# A nanobody against an acidic face of a MafI family immunity protein

This site poses a problem of mixed chemistry. Its helices and loops place aspartates and glutamates, which are costly to strip of water, beside aliphatic and aromatic side chains that favor burial. The target is a MafI family immunity protein from Actinomycetes, and the binder is a nanobody. All structures and binding effects here are predicted by computer, not measured at the bench.

Target sequence: MDFRQAQADILALLDESPITSSDVRSDVRELVQVGEIGLAFDTICSWLFEDSLAISRSFYERLRVLANDLEEPAAVERLDELVVD

Starting nanobody: QVQLVESGGGLVQPGGSLRLSCAASGFTLDSGRSSYSGWFRQAPGQGLEAVAAISGGNGRTYYADSVKGRFTISRDNSKNTLYLQMNSLRAEDTAVYYCAALENFFSLSYERWDYWGQGTLVTVSS

Backbone model:
């Protein structure tokens, strides 16, 4: 895994996500800054799931691709339920 | 009612080992995809520092850089108990260690953690 690319991908996902909490966004950025890419990704996915935040099919597919790249398939479990057409 | 009870602290020589335990009740360590449990420590005159944490869902772990390779967090789901194996202990590891639990959304900020134990003292000294 290219570490710098993973950092950029996580930050892009956060920026484009429906997550609006400044605290959550700050926590994710801190995790990225300290190199905890897996924890940052898991935090984004968990927040989407727990708050039932609607996402597009394309955004979900980006999550799924990154989950595979990070070897985190469990992080996106049931996130397909958030997809709105 | 959530309770976290630490044990296993004590006095140990540099280079030694200790295993801390945290018995949890009212909070199931292996439930919730976004829950975490872990250890913080506070050295004399210092603030609280996140030491290690483990996800309730997938078992993903966090370690502070200062303890990587020396400490191992684990849990025994049948006993609902969290462990911290501390090896190659150094004087700077001297602190009160707190077990803590977080219902949702991992954070390094101790203020976001929901439940706390009473603390157990670890002293690393000749």
């Amino acid at each position: 895994m290219d570490f710098r690319q993973a950092q950029a991908d996580i930050l892009a996902l956060l920026d484009e996500s429906p997550i609006t909490s400044s605290d959550v966004r700050s926590d994710v950025r801190e995790l990225v800054q300290v190199g905890e890419i897996g924890l940052a990704f898991d935090t984004i996915c968990s927040w989407l799931f727990e708050d039932s935040l609607a996402i597009s099919r394309s955004f979900y597919e980006r999550l799924r691709v990154l989950a595979n790249d990070l070897e985190e398939p469990a992080a996106v479990e049931r996130l397909d339920e958030l997809v709105v057409d | 009612q959530v309770q976290l009870v630490e044990s296993g602290g004590g006095l140990v020589q540099p280079g030694g080992s200790l295993r801390l335990s945290c018995a949890a009740s009212g909070f199931t360590l292996d439930s919730g995809r976004s829950s975490y449990s872990g250890w913080f420590r506070q050295a004399p005159g210092q603030g609280l520092e996140a030491v290690a944490a483990i996800s309730g869902g997938n078992g993903r772990t966090y370690y502070a850089d200062s303890v990587k390779g020396r400490f191992t967090i684990s849990r025994d789901n049948s006993k609902n108990t969290l462990y911290l194996q501390m090896n190659s202990l150094r004087a700077e590891d001297t602190a009160v260690y707190y077990c803590a639990a977080l219902e949702n959304f991992f954070s390094l900020s101790y203020e976001r953690w929901d439940y706390w134990g009473q603390g157990t003292l670890v002293t690393v000294s000749s």

Numbering is sequential along each chain, not by an antibody scheme, and residues belong to the nanobody unless marked as the target's. Each round mutates the incumbent, the best design so far.

## CDR3 and CDR1 along the helices

Round 1. What do Phe105→Trp, Phe106→Tyr and Arg112→Lys do together? Phe105 rests on target Ser46, Trp47 and Glu50, Phe106 covers target Leu31 and Leu39, and Arg112 forms salt bridges with target Asp23 and Asp27.

Result: The variant underperforms in silico and has no reliable pose. The enlarged rings may fit poorly, but no single mutation can be blamed.

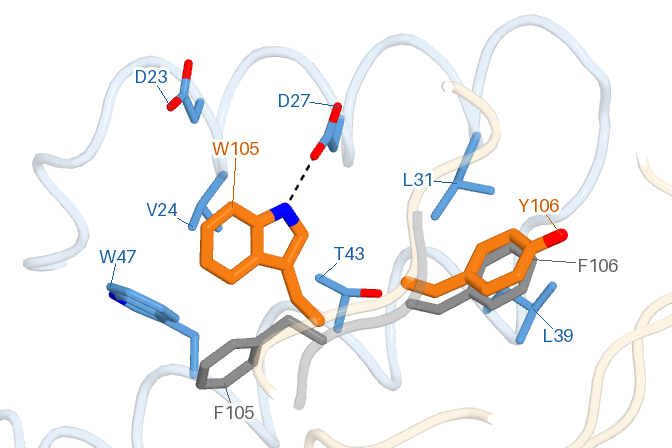
Phe105→Trp and Phe106→Tyr near target Leu31, Leu39 and Trp47, with old side chains gray, new ones orange and target residues blue. Throughout, dashed lines are the polar contacts of just the one model drawn; some don't hold up in repeat predictions, and the text doesn't count them.

Round 2. What about Ser34→Asp with Arg112→Asn? Ser34 grazes target Ser46 and Glu50, while Arg112 pairs with the two target aspartates.

Result: The pair is predicted to be harmful, leaving the binder's placement uncertain. Asp34 may be repelled by target Glu50.

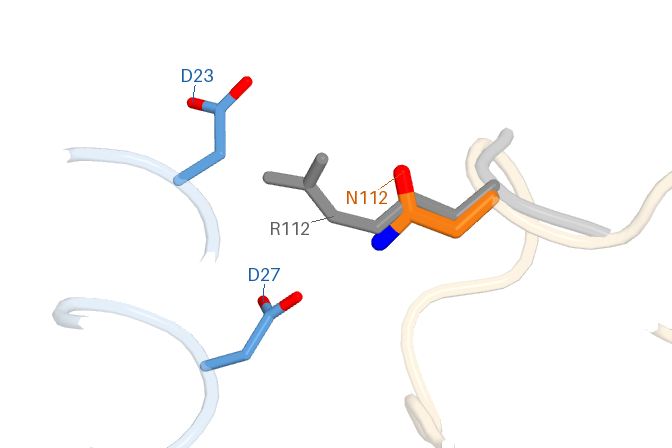
Arg112→Asn beside target Asp23 and Asp27, with the variant laid onto the earlier pose.

Round 3. How do Arg33→Ile, Ser34→Val and Ser107→Leu fare? Arg33 lies against target Phe49 and hydrogen-bonds to the target backbone at Ala75 and Glu77. Both serines make glancing contacts, Ser107 with target Asp27.

Result: They underperform in silico, and no dependable pose emerges. Replacing three polar groups near acids plausibly costs hydrogen bonds.

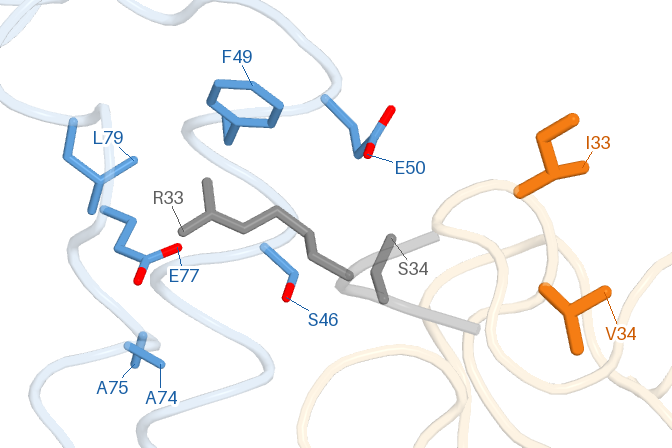
Arg33→Ile and Ser34→Val, laid onto the earlier pose, near target Phe49, Glu50 and Glu77.

Round 4. What follows from Asn104→Arg, where the asparagine only brushes target Glu50?

Result: This mutation outperforms the start in silico and is kept. Arg104 forms salt bridges with target Glu50 and Asp51, suggesting that a long, positive side chain suits this acidic edge.

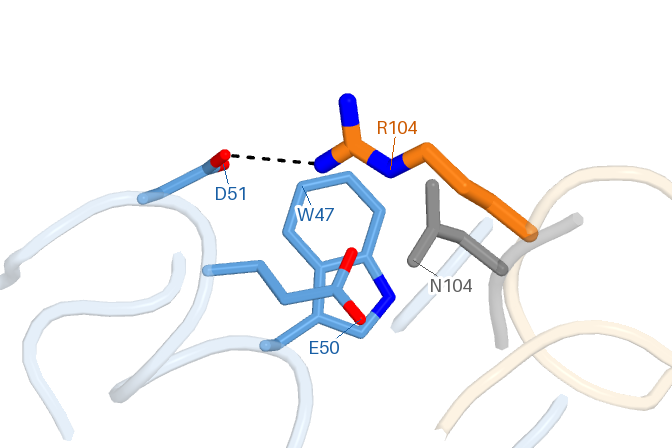
Asn104→Arg with target Trp47, Glu50 and Asp51.

## Around target Leu39

Round 5. Does Arg60→Lys matter? This CDR2 arginine touches target Gly38 and Leu39 and pairs with target Glu72.

Result: It is predicted to be harmless, and the incumbent stays. Lys60 keeps the salt bridge and touches target Leu39 and Asp42, so the two cations seem interchangeable. New polar contacts from Arg33 and framework Lys68 bring no evident advantage.

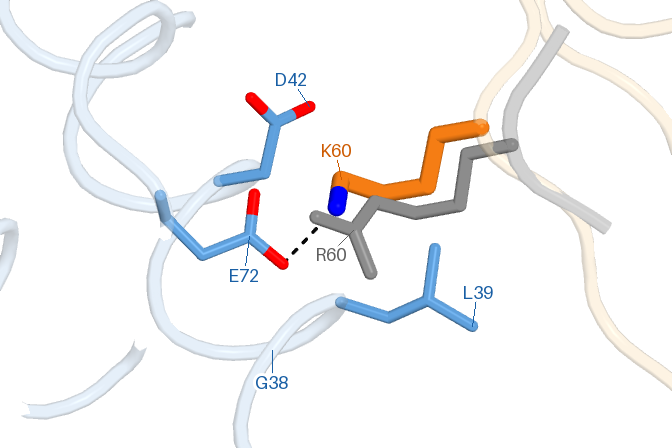
Arg60→Lys among target Gly38, Leu39, Asp42 and Glu72.

Round 6. What happens with Arg33→Ser and Tyr62→Val? Arg33 now bonds to the backbone of target Ala75, and Tyr62 leans on target Glu36 and Leu39.

Result: The variant underperforms badly in silico and cannot be placed reliably. Both shorter side chains may fall short of their partners.

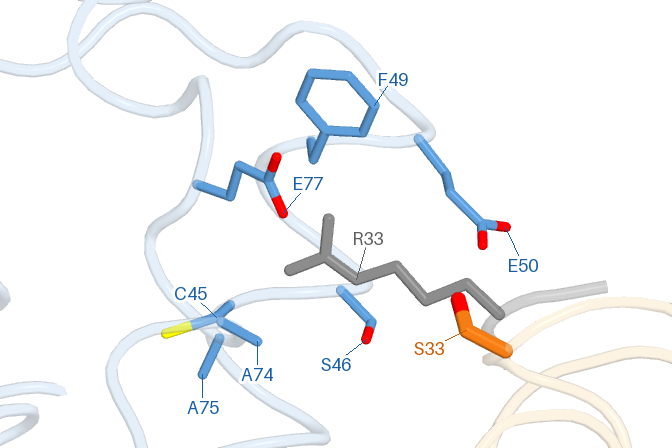
Arg33→Ser near target Phe49, Ala75 and Glu77.

Round 7. And Tyr36→Trp with Glu103→Pro? Tyr36 contacts target Leu39, while Glu103 has no steady partner on the target.

Result: The pair is predicted to be helpful and joins the incumbent. Trp36 stays on target Leu39, and Pro103 makes no steady contact. Lys68 pairs with target Glu36, Arg104 reaches target Trp47, and Phe105 trades target Ser46 and Glu50 for target Val24. A broader ring, a stiffer CDR3 or the removal of a negative charge could each contribute.

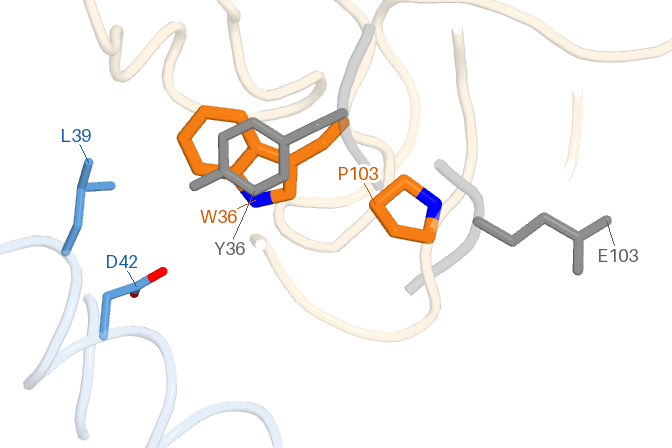
Tyr36→Trp and Glu103→Pro, with target Leu39 and Asp42.

## CDR3 and the CDR2 flank

Round 8. What does Leu108→Gln do, given that the leucine sits against target Glu30, Leu31 and Val34?

Result: It is predicted to be very harmful. Gln108 retains only target Leu31, probably because an amide is a poor match for this largely nonpolar patch.

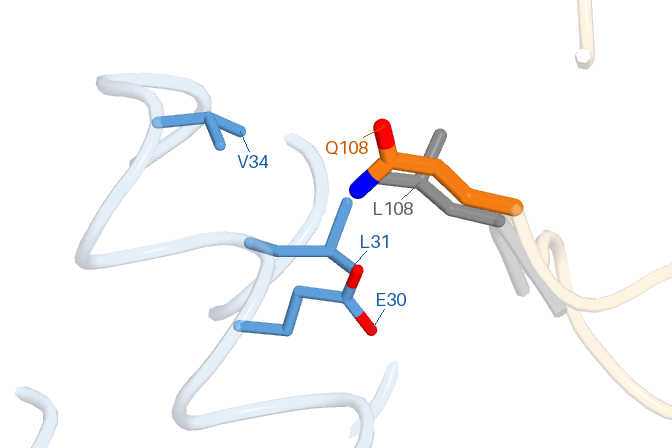
Leu108→Gln beside target Glu30, Leu31 and Val34.

Round 9. How do Thr61→Val, Phe105→Glu and Arg112→Lys compare with the incumbent? Thr61 skims target Leu39, Phe105 contacts target Asp23, Val24, Asp27, Thr43 and Trp47, and Arg112 bridges both aspartates.

Result: In silico, they underperform by a wide margin. Val61 has no steady contact, and Lys112 bridges only target Asp27. Glu105 puts negative charge near that same aspartate, a likely penalty, though not one tested alone.

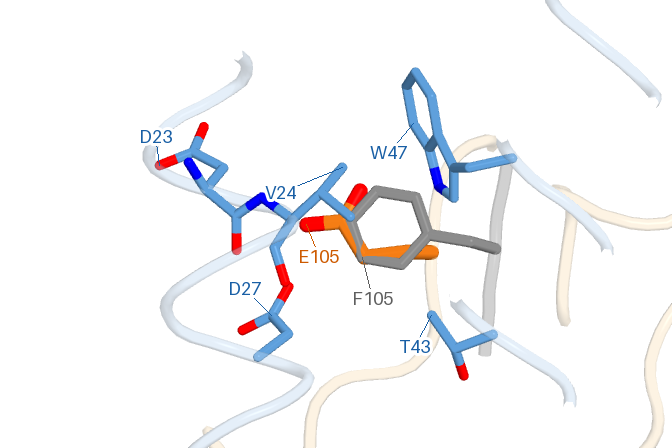
Phe105→Glu among target Val24, Asp27, Thr43 and Trp47.

Round 10. What comes of Gly56→Ala, Arg60→Lys and Ser109→Asn? Gly56 has no steady target contact, Arg60 meets target Leu39 and Glu72, and Ser109 grazes target Asp27 and Glu30.

Result: The trio outperforms the incumbent in silico and replaces it. Ala56 still lacks a partner, Lys60 keeps the arginine's contacts and Asn109 brushes target Asp27, so the contacts do not explain the gain.

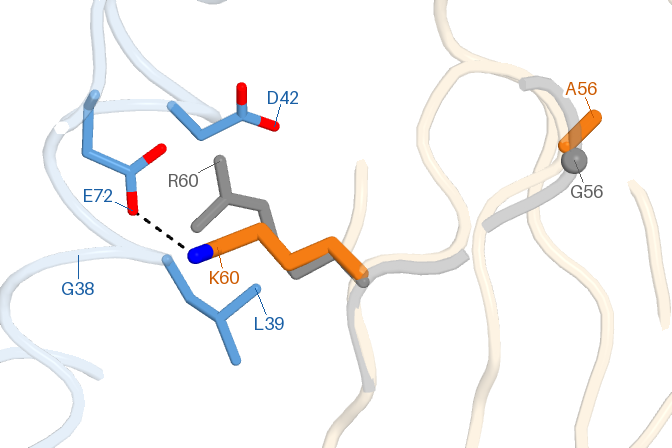
Arg60→Lys and Gly56→Ala, with target Leu39, Asp42 and Glu72.

Round 11. What about Leu102→Ile and Phe105→Tyr? Leu102 makes no lasting target contact, while Phe105 lies among target Asp23, Val24, Asp27, Thr43 and Trp47.

Result: Predicted to be helpful, the pair is carried forward. Tyr105 keeps most of the ring's packing and hydrogen-bonds to target Asp27, which may explain the gain. The Phe106 backbone also bonds to target Thr43, and Leu108 touches target Val34. Ile102 has no steady contact but could act indirectly.

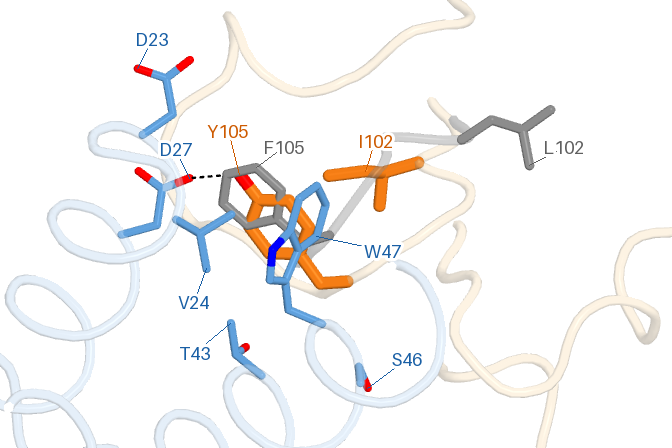
Phe105→Tyr and Leu102→Ile, with target Val24, Asp27, Thr43 and Trp47.

Round 12. Does Asn58→Ser make a difference, where the asparagine just reaches target Ala74?

Result: The mutation is predicted to be harmless but is not adopted. Ser58 has no steady partner, and there was probably little to lose.

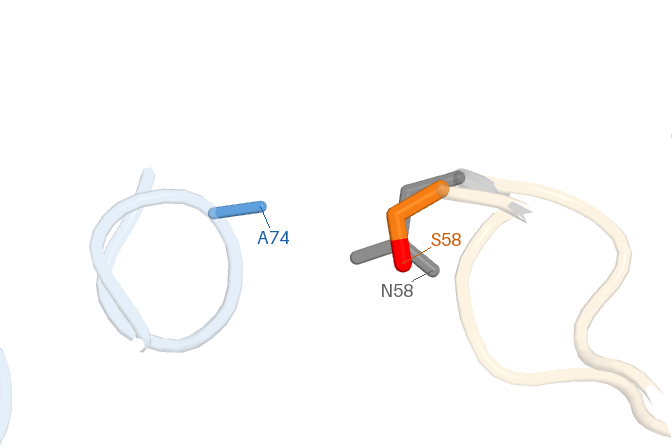
Asn58→Ser near target Ala74.

Round 13. What happens on reverting with Arg104→Asn and Tyr105→Phe? Arg104 now lies against target Trp47 and Glu50, and Tyr105 bonds to target Asp27.

Result: The reversion underperforms in silico. Asn104 touches only target Glu50, and Phe105 loses target Asp27. This fits a role for both the arginine's reach and the hydroxyl, without separating them.

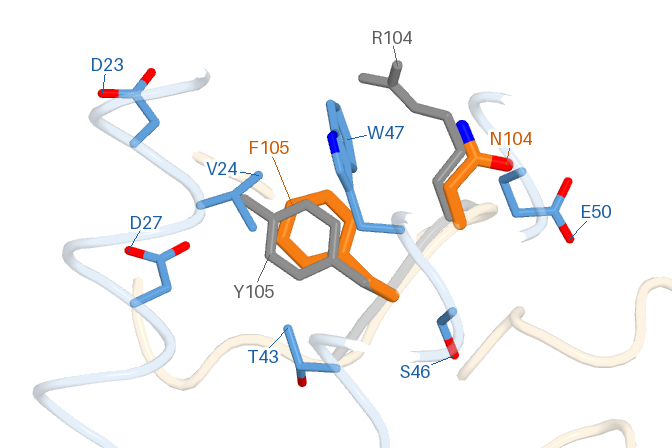
Tyr105→Phe and Arg104→Asn near target Asp27, Trp47 and Glu50.

## Target Phe49 and the aspartate pair

Round 14. How do Arg33→Val, Tyr105→Arg and Arg112→Asn fare? Arg33 contacts target Phe49 and the backbone of target Glu77. Tyr105 sits by target Asp27 and Trp47, and Arg112 bridges target Asp23 and Asp27.

Result: The combination is predicted to be very harmful, and the pose shifts. Val33 meets target Pro73, Arg105 pairs with target Asp42, and Asn112 bonds to target Glu36. These new contacts apparently cannot replace the original fit.

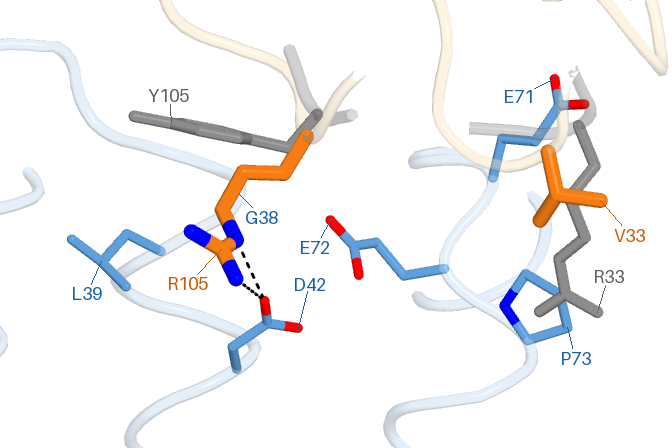
Tyr105→Arg and Arg33→Val near target Leu39, Asp42 and Pro73, with the old binder laid onto the new pose.

Round 15. What does Arg112→Ser do alone, given the arginine's salt bridges to target Asp23 and Asp27?

Result: It performs on a par in silico, so the incumbent stays. Ser112 hydrogen-bonds to target Asp27. The bridges seem dispensable, perhaps because water competes for these charges, which cautions against blaming this position for earlier losses.

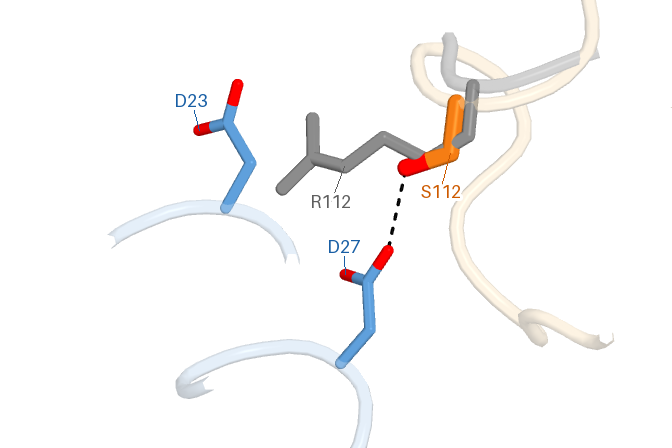
Arg112→Ser beside target Asp23 and Asp27.

Round 16. And Arg33→Ile with Leu108→Lys? Arg33 engages target Phe49 and Glu77, while Leu108 covers target Glu30, Leu31 and Val34.

Result: This variant underperforms severely in silico. Ile33 keeps target Phe49 but loses the backbone bond, and Lys108 retains only target Leu31. The echo of Gln108 suggests lost nonpolar packing, though either mutation may contribute.

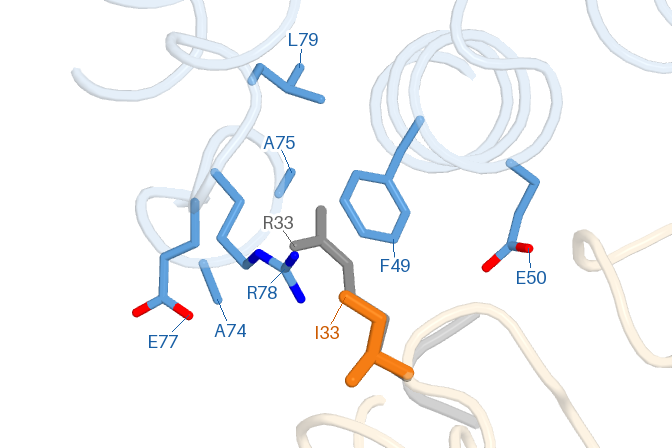
Arg33→Ile near target Phe49, Ala75 and Glu77.

## The CDR2 side of the interface

Round 17. What does Asn58→Pro do at the light contact with target Ala74?

Result: Proline is predicted to be harmless and is not kept. Like serine, it makes no steady contact, suggesting a tolerant position.

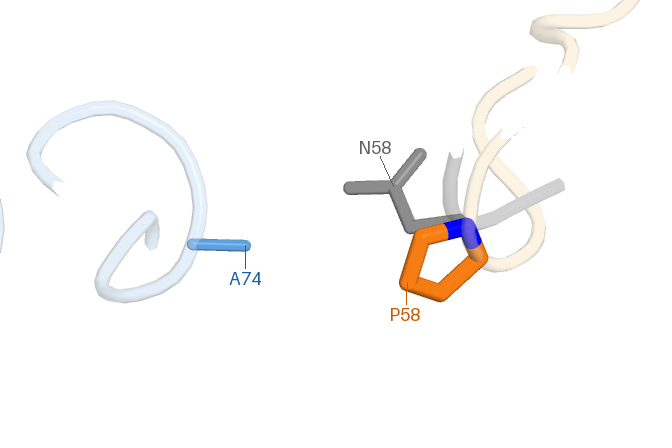
Asn58→Pro near target Ala74.

Round 18. How about Lys60→Ser, where the lysine touches target Leu39 and pairs with target Glu72?

Result: The variant matches the incumbent in silico without displacing it. Ser60 loses both contacts, so this salt bridge also appears to add little.

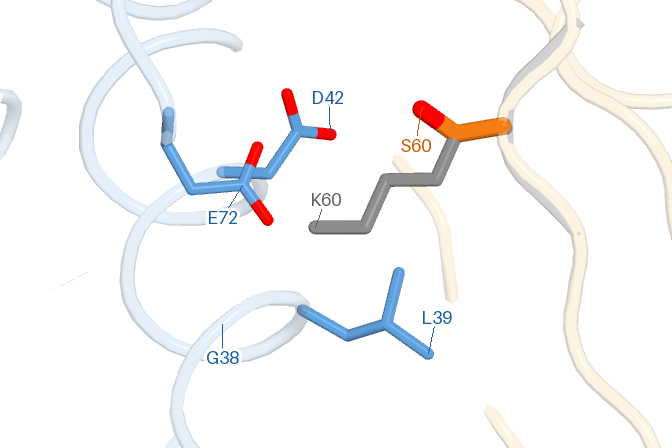
Lys60→Ser with target Leu39, Asp42 and Glu72.

Round 19. What follows from Trp36→Tyr and Tyr62→His? Both original rings touch target Leu39, and Tyr62 also meets target Glu36.

Result: The pair is predicted to be harmful. Both new rings keep target Leu39, and Tyr36 bonds to target Asp42, but His62 loses target Glu36. Lys60 and Leu108 also lose some packing. Reduced burial may outweigh the added hydrogen bond.

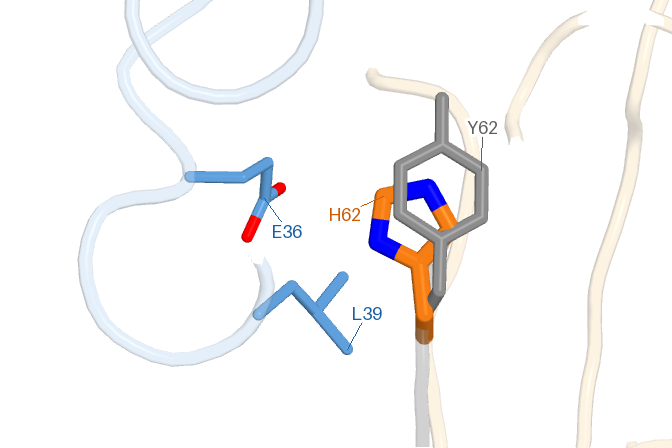
Tyr62→His beside target Glu36 and Leu39.

## The whole interface

The best design is the incumbent from round 11, which far outperforms the start in silico and has a confidently predicted interface. It carries Tyr36→Trp, Gly56→Ala, Arg60→Lys, Leu102→Ile, Glu103→Pro, Asn104→Arg, Phe105→Tyr and Ser109→Asn.

Final nanobody: QVQLVESGGGLVQPGGSLRLSCAASGFTLDSGRSSWSGWFRQAPGQGLEAVAAISAGNGKTYYADSVKGRFTISRDNSKNTLYLQMNSLRAEDTAVYYCAAIPRYFSLNYERWDYWGQGTLVTVSS

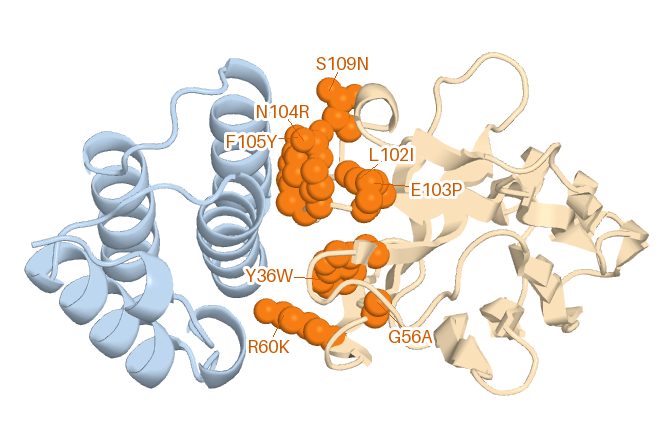
The final complex, with the target pale blue, the binder pale orange and side chains that differ from the start as orange spheres.

The predictions favor a CDR3 that covers the nonpolar surface between the target's acids. Single mutations give the clearest support to leucine at 108, against target Leu31 and Val34, and arginine at 104, beside target Trp47 and Glu50. Combined mutations point to an aromatic ring at 105, preferably tyrosine bonded to target Asp27. They are also consistent with keeping Phe106, Trp36 and Tyr62 around target Leu39, and Arg33 within reach of the target backbone.

Positions 58, 60 and 112 each tolerate serine, so a modelled salt bridge does not always add predicted affinity. The predictions disfavor polar or charged side chains at 108 and, on evidence from combinations only, either charge at 105 or shorter side chains at 33 and 62.